# Minibinder design against a Micrarchaeota DJ-1/PfpI domain-containing protein

Target, a DJ-1/PfpI domain-containing protein from a Micrarchaeota archaeon: MRALIISNHKGVTDREITVIRKALERAGHTAKLASLTRNSILTKEGTEFKPDFAIFEVNPDFFDAVFVVGEGAAEFAGRRDVLSVVRAIALRGKVCGGITNGPLVLGAAGILGGKKATVYPKREAIKELIQDNARYSNEHVVSDGNIVTADDPESIEDFVKEVLQHI

Starting minibinder: NNEENAAALYALVVLLEGDDEDDLELMAKVAEQVNVEENPEKMVKMLMKETGISEEKAKKLVDAIEKYKKGEIDKEEFKKKLKELR

Structure prediction before any mutation:
């Protein structure tokens, strides 16, 4: 399968990208990285990752999973170009995941209605999920159908373990 | 089940601790998810465990939820009780 990891250019940790990518590749899957542009993603640790795609270059029909990662992903809740990619993959019944503020993007894409989900445990983030009709759960990793969410970069390993059970 | 009640009760306390009046409508929506067939004392203890709020506040919140879910008070009365807990 082919998975798409979406990160902002800032506000992501190394492990939110590398743990997902390595786990998927070890399982025989392809993982591609996208951001708003092809400019490098600069992680909180100072590592640079070059995206494979700018978001406008993504054809969502080529992907069987999407993962929105990082604290910086919160800015994508207002970006139609990112939301349309997530929504298009979700409408094909594919696995959609989010970690840290990535769940806010899933909510804004309209795919969390009636679903259990978690997010970084900040009052405004929790309120946003509830406003998007998610059933907020105060757990570290939550799955409901094809949706997998996690609260925090420290939950990344449990997040990918859960993701691998769905693909 | 117990985990679904814990999540809903936690979300209610998160919204209650804000001061935005629009959150009272969201709280009514979340309260509809609570299963009130459980022992009220278990819900009080669950709230205290999950959120750390006082026993007194937990008891008042659980009582308001039960009355709302059983139809003993309407949504506007429920929201008024929530506002008083703030």
């Amino acid at each position: 399968m082919r998975a798409l990891i979406i990160s902002n250019h800032k506000g992501v940790t190394d492990r939110e990208i590398t743990v997902i990518r390595k786990a998927l590749e070890r399982a025989g899957h392809t993982a591609k990285l996208a951001s708003l542009t092809r400019n490098s993603i600069l992680t909180k640790e100072g590592t640079e990752f070059k995206p494979d795609f700018a978001i406008f270059e993504v054809n969502p029909d080529f992907f069987d999973a999407v993962f929105v990662v990082g604290e910086g992903a919160a800015e994508f809740a207002g970006r139609r170009d990112v939301l349309s990619v997530v929504r298009a993959i979700a409408l094909r019944g594919k696995v959609c995941g989010g970690i840290t503020n990535g769940p806010l993007v899933l909510g804004a894409a309209g795919i969390l209605g009636g679903k259990k989900a978690t997010v970084y445990p900040k009052r405004e983030a929790i309120k946003e999920l509830i406003q998007d009709n998610a059933r907020y759960s105060n757990e570290h990793v939550v799955s409901d159908g094809n949706i997998v969410t996690a609260d925090d970069p420290e939950s990344i390993e449990d997040f990918v373990k859960e993701v691998l059970q769905h693909i | 089940n117990n985990e679904e009640n814990a999540a809903a009760l936690y979300a209610l306390v998160v919204l209650l601790e804000g001061d935005d009046e629009d959150d009272l409508e969201l709280m009514a929506k979340v309260a509809e998810q609570v299963n009130v067939e459980e022992n009220p004392e278990k819900m009080v203890k669950m709230l205290m465990k999950e959120t750390g709020i006082s026993e007194e506040k937990a008891k008042k919140l659980v009582d308001a939820i039960e009355k709302y879910k059983k139809g003993e008070i309407d949504k506007e009365e429920f929201k008024k009780k929530l506002k008083e807990l703030r």

The structures and binding effects described here, however plausible, were computed and not measured.

1. Binder Glu50, in helix 3, was changed to Asp. The glutamate had only grazed Asn138 in a loop of the target. Predicted binding was about the same, and the starting design remained the running best. Asp50 was just as marginal a neighbour of Asn138, while the backbone of binder Val14 gained a hydrogen bond to target Arg123. Shortening an acidic side chain probably mattered little at a position so weakly engaged.

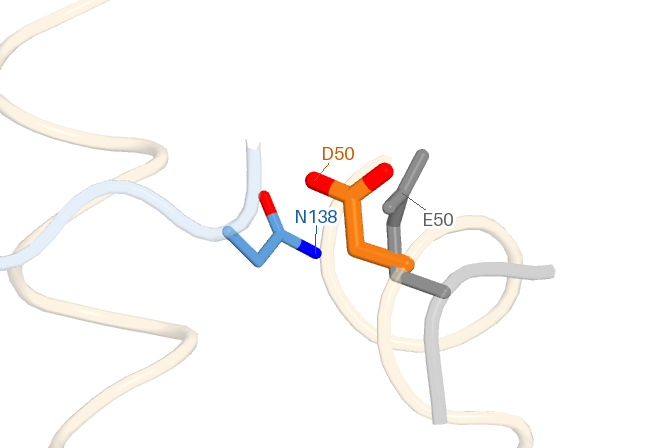
Glu50 to Asp beside target Asn138, with the old side chain in gray, the new one in orange and target residues in blue. Each close-up shows one of several predicted models, with close polar atoms joined by dashes; a bond that most other predictions lack is treated as absent in the text.

2. The replacement was Ala7 to Ser in binder helix 1, where the alanine had rested against target Ser137. This design was predicted to bind better and became the running best. Ser7 kept that contact and added a hydrogen bond to the backbone of target Asn138; elsewhere, binder Leu26 came to lie against target Lys127. Serine is little larger than alanine, so it probably supplied a polar partner for the loop's backbone without needing much more room.

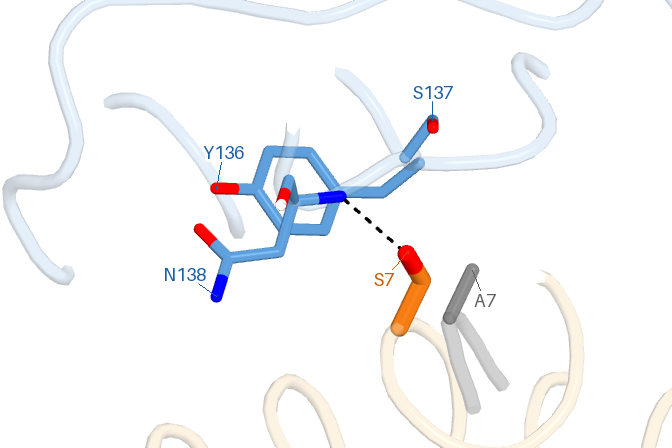
Ala7 to Ser, with target Tyr136, Ser137 and Asn138.

3. In binder helix 2, Leu26 was changed to Ala. The leucine had lain across Lys127, Ile130 and Gln131 on a target helix. The result was predicted to bind better, and Ala26 was carried forward. The alanine barely reached Lys127 and Ile130, but binder Asp22 now met Lys127 and binder Lys29 met the side of Ile130, while losing a hydrogen bond to its backbone. A close approach of like charges, binder Arg86 and target Arg123, also disappeared. Removing bulk may have let helix 2 settle more comfortably against the target.

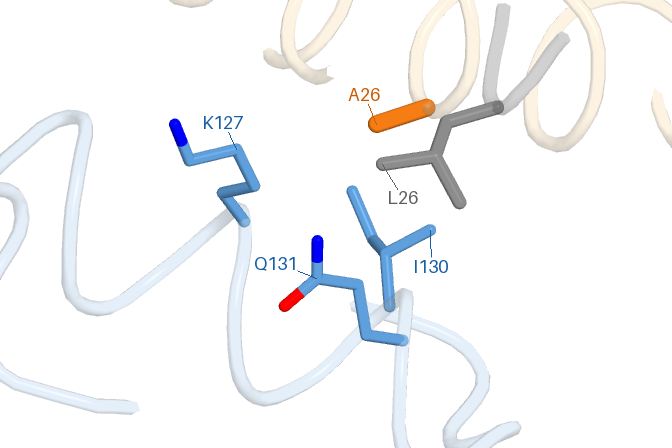
Leu26 to Ala, with target Lys127, Ile130 and Gln131.

4. Two replacements were made together in binder helix 2, Lys29 to Glu and Val30 to Ala. Both old residues had contacted target Ile130, and the lysine had also hydrogen-bonded to target Asn133. The pair was predicted to bind far worse than the running best and was dropped. Glu29 still touched Ile130 but made no bond to Asn133, and Ala30 hardly reached Ile130. Thinner hydrophobic cover over the isoleucine was a plausible cause, though its effect could not be separated from that of the charge reversal.

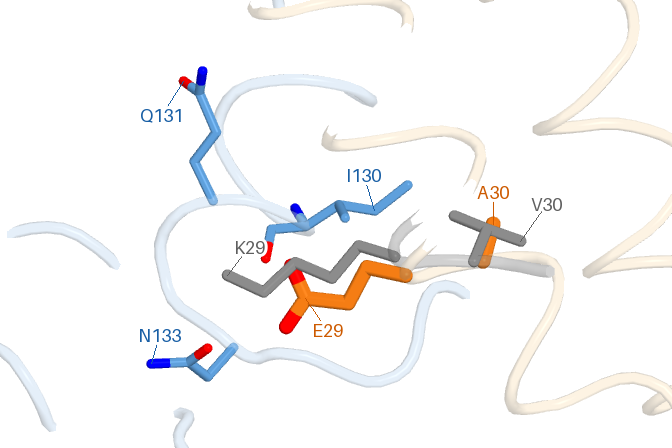
Lys29 to Glu and Val30 to Ala, with target Ile130, Gln131 and Asn133.

5. Glu17 to Trp put a large aromatic ring in binder helix 1, where the glutamate had made only slight contact with target Arg123. The design was predicted to bind worse, so Glu17 stayed. Tryptophan can stack against arginine, but this one remained as peripheral as the residue it replaced. The contacts did not explain the loss, although removing a negative charge near Arg123 may have contributed.

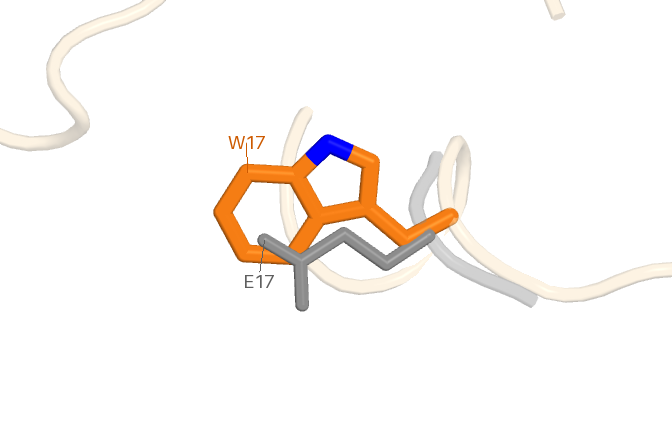
Glu17 to Trp, with no target residue close enough to be drawn.

6. Binder Glu4, early in helix 1, was shortened to Asp. In the running best it had leaned on target Lys116 and formed salt bridges with both Lys116 and target Arg135. There was essentially no change in predicted binding, and Glu4 was retained. Asp4 kept only the salt bridge to Lys116. This suggested that the bridge to Arg135 was worth little, as is often true of ion pairs exposed to water.

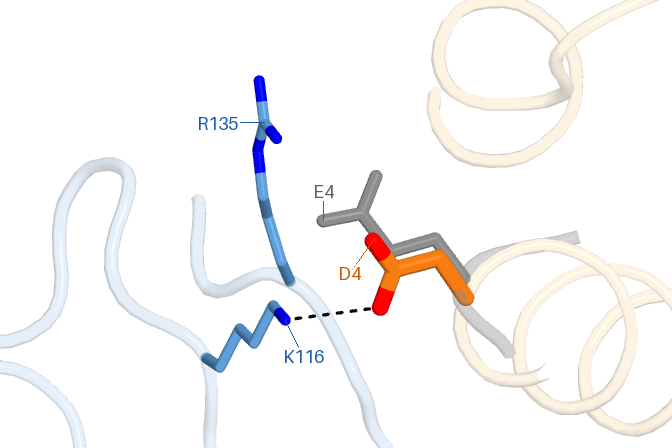
Glu4 to Asp, with target Lys116 and Arg135.

7. Gly18, in the binder loop after helix 1, was changed to Val. The glycine had just brushed target Arg123. Binding was predicted to be far worse, and the replacement was discarded. Val18 made fuller contact with Arg123, but binder Asp22 lost its contact with target Lys127. Glycine can adopt backbone angles that a branched residue such as valine cannot easily reach, so the replacement may have strained the turn and shifted the start of helix 2.

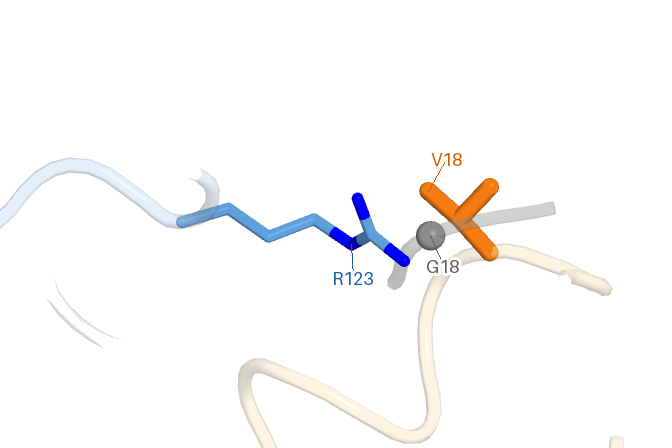
Gly18 to Val, with target Arg123.

8. The replacement Asp23 to Asn removed a charge from binder helix 2 with little change in shape. The aspartate had sat against target Lys127 and formed salt bridges with both it and target Arg123. This design was predicted to bind worse and was not kept. Asn23 was left with a hydrogen bond to Lys127. A side chain of this size between two basic residues probably needed a negative charge to earn its place.

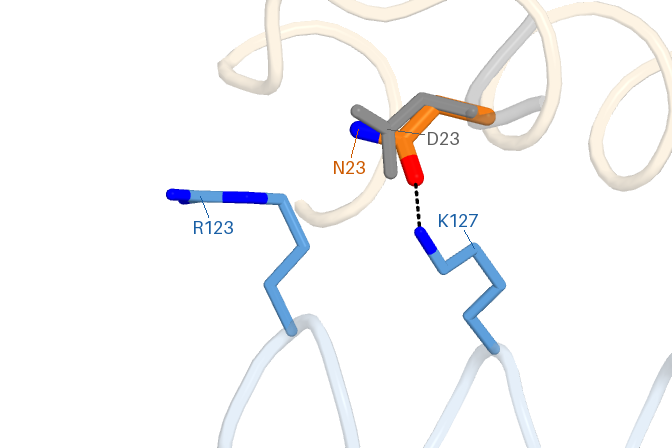
Asp23 to Asn, with target Arg123 and Lys127.

9. Binder Ser7 was changed to Gln. The serine had touched target Ser137 and hydrogen-bonded to the backbone of target Asn138. The glutamine version was predicted to bind far worse, leaving the running best as it was. Gln7 preserved both interactions and added contact with Asn138, while binder Glu4 lost its salt bridge to target Lys116. The hydrogen bond alone was therefore not enough. The longer side chain probably crowded a spot where helix 1 ran close to the target loop.

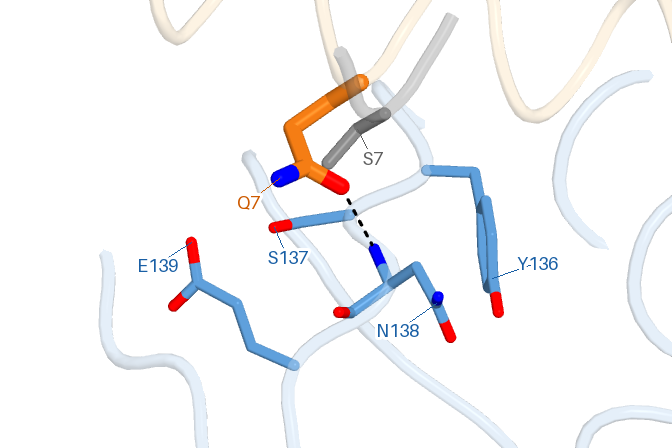
Ser7 to Gln, with target Tyr136, Ser137, Asn138 and Glu139.

10. Asp23 to Gly and Lys29 to Leu were combined in binder helix 2. The aspartate had bridged target Arg123 and Lys127, and the lysine had contacted target Ile130 and hydrogen-bonded to target Asn133. With both replacements the design was predicted to bind better, and it became the running best. Gly23 scarcely reached the two basic residues, and Leu29 lay against Ile130 without the bond to Asn133. Target Arg123 gained hydrogen bonds to the backbones of binder Val14 and Leu15 and a salt bridge with binder Asp20. Glycine may have freed the arginine to take these partners, an opening that the bulkier asparagine would not have offered, and leucine was a natural match for isoleucine. Neither replacement was tested alone, so the credit belonged to the pair.

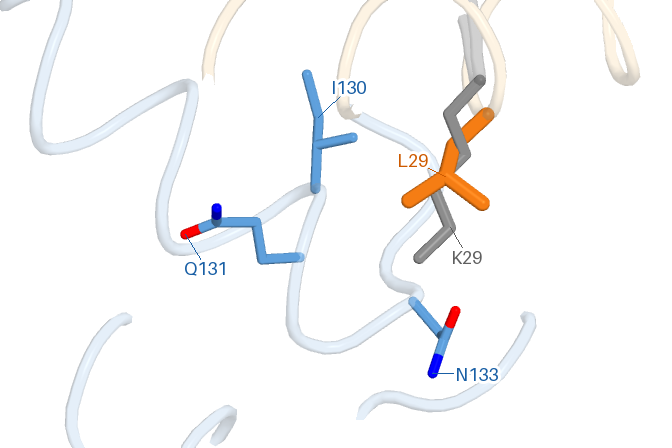
Lys29 to Leu, with target Ile130, Gln131 and Asn133.

11. The binder received Ser7 to Val in helix 1 and Val30 to Leu in helix 2. The serine had contacted target Ser137 and the backbone of Asn138, and the valine had rested on target Ile130. A far worse binder was predicted, and neither replacement was kept. Val7 touched target Tyr136 and Ser137 but had no hydroxyl for the hydrogen bond, while Leu30 still met Ile130. Binder Tyr10 lost contact with target Asn138, as did binder Leu29 with Ile130 and binder Gln33 with target Arg135. The added bulk may have pushed both helices out of place, though either replacement could have been mainly responsible.

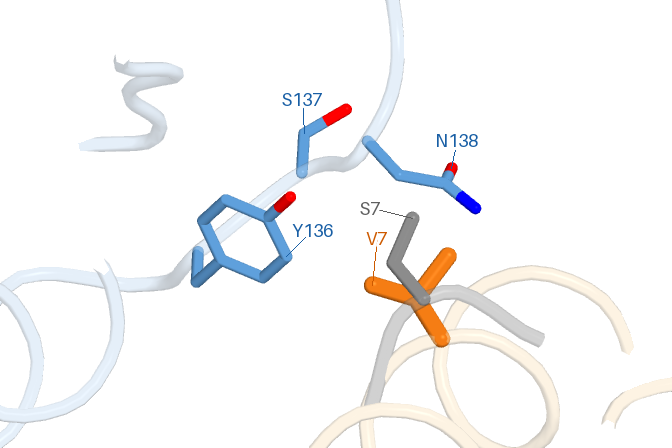
Ser7 to Val, with target Tyr136, Ser137 and Asn138.

12. Gln33, in binder helix 2, was changed to Tyr. The glutamine had lain alongside target Arg135. The design was predicted to bind better and took over as the running best. Tyr33 contacted the same arginine and gained no new partner, so the list of neighbours did not account for the improvement. An aromatic ring may simply have offered a broader, more rigid surface for the arginine's long chain and flat charged group.

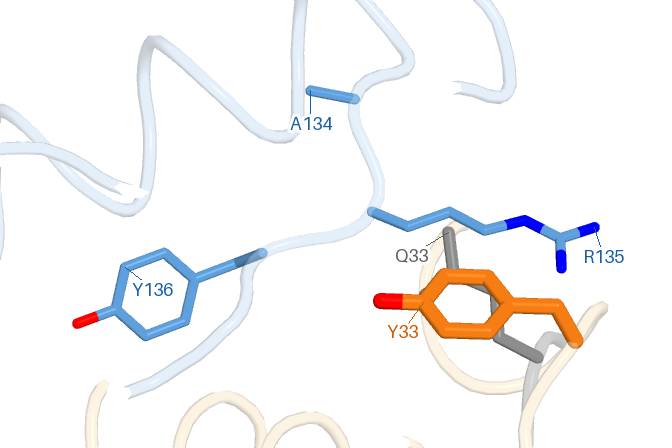
Gln33 to Tyr, with target Ala134, Arg135 and Tyr136.

13. Binder Ala11, in helix 1, was replaced by Gln. The alanine had been in light contact with target Ile126, Ile130 and Tyr136. This design was predicted to bind far worse, and the alanine stayed. Gln11 pressed against Tyr136 and hydrogen-bonded to its backbone. Binder Ser7 switched its own hydrogen bond from the backbone of target Asn138 to that of Tyr136 and lost contact with target Ser137. A long polar side chain probably fitted poorly in this largely hydrophobic space and displaced helix 1 along the loop.

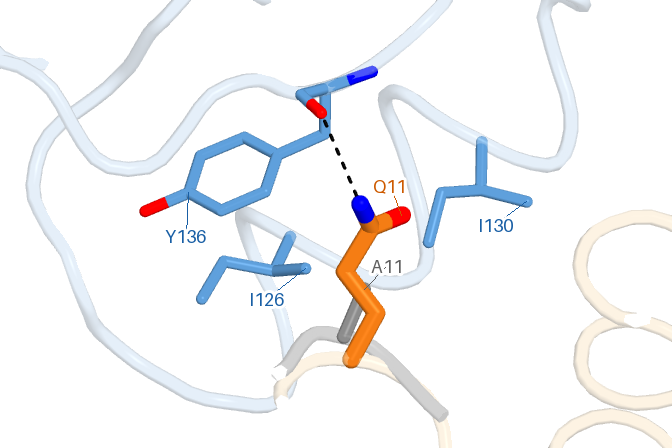
Ala11 to Gln, with target Ile126, Ile130 and Tyr136.

14. Asp22 to Glu and Gly23 to Tyr enlarged adjacent residues in binder helix 2. The aspartate had touched target Lys127, and the glycine had only skirted target Arg123 and Lys127. Together they were predicted to bind worse, and both were set aside. Glu22 formed a salt bridge with Lys127, while Tyr23 lay against both basic residues and hydrogen-bonded to target Glu124. However, Arg123 lost its bonds to binder Asp20 and the backbone of binder Leu15, and Asp20 was no longer near the like charge of Glu124. The ring may have taken space that the arginine needed, though the two replacements were not separated.

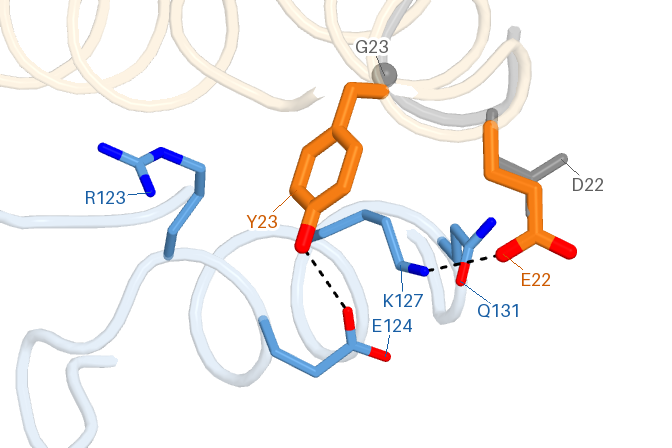
Asp22 to Glu and Gly23 to Tyr, with target Arg123, Glu124, Lys127 and Gln131.

15. In binder helix 1, Leu15 was changed to Tyr. The leucine's side chain had rested on target Lys127, and its backbone had hydrogen-bonded to target Arg123. The prediction was for far worse binding, and Leu15 was kept. The variant could not be placed reliably on the target, so its contacts were unknown. The larger, more polar ring may not have fitted between the binder and the target helix.

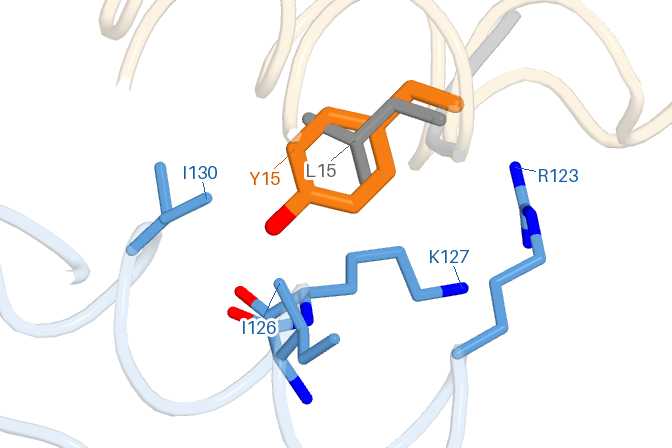
Leu15 to Tyr, laid onto the earlier design's pose, with target Arg123, Ile126, Lys127 and Ile130.

The best design overall was design 12, which carried Ala7 to Ser, Asp23 to Gly, Leu26 to Ala, Lys29 to Leu and Gln33 to Tyr. It was predicted to bind far better than the starting design, and its interface was modelled with confidence.

Final sequence: NNEENASALYALVVLLEGDDEDGLEAMALVAEYVNVEENPEKMVKMLMKETGISEEKAKKLVDAIEKYKKGEIDKEEFKKKLKELR

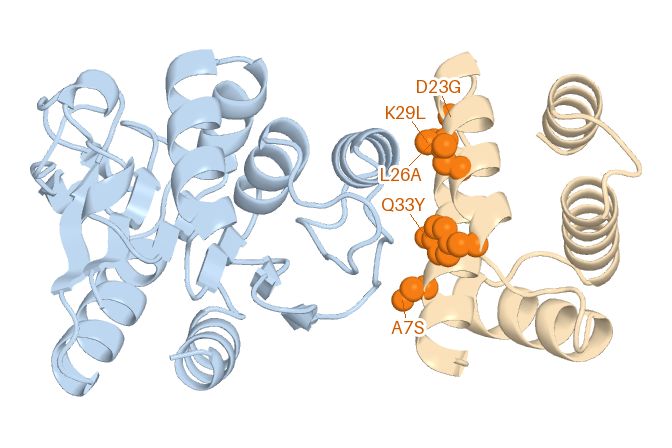
The whole final complex, with the target in pale blue, the binder in pale orange and the side chains that differ from the start as orange spheres.

The predictions favored a binder whose first two helices lay close against the target helix from Arg123 to Gln131 and the loop from Asn133 to Glu139. Along the loop, they favored a small hydrogen-bonding serine at binder position 7 and aromatic rings at 10 and 33, with Tyr10 against target Tyr136 and Asn138 and Tyr33 against target Arg135. Along the helix, the best design placed aliphatic binder residues Leu29 and Val30 on target Ile130, Leu15 on Lys127 and Val14 on Arg123. Binder Asp20 paired with both basic residues, and the backbones of Val14 and Leu15 also held Arg123.

Small side chains were favored at binder positions 11, 18 and 26, and at 23 when glycine came with Leu29. The changes to avoid, by these predictions, were added bulk at 7, 11, 15 or 18, tryptophan at 17 and asparagine at 23; both pairs that altered Val30 also fared poorly. Shortening the acids at 4 and 50 made little difference. Extra contacts at a replaced residue often came with worse predicted binding when its neighbours lost theirs.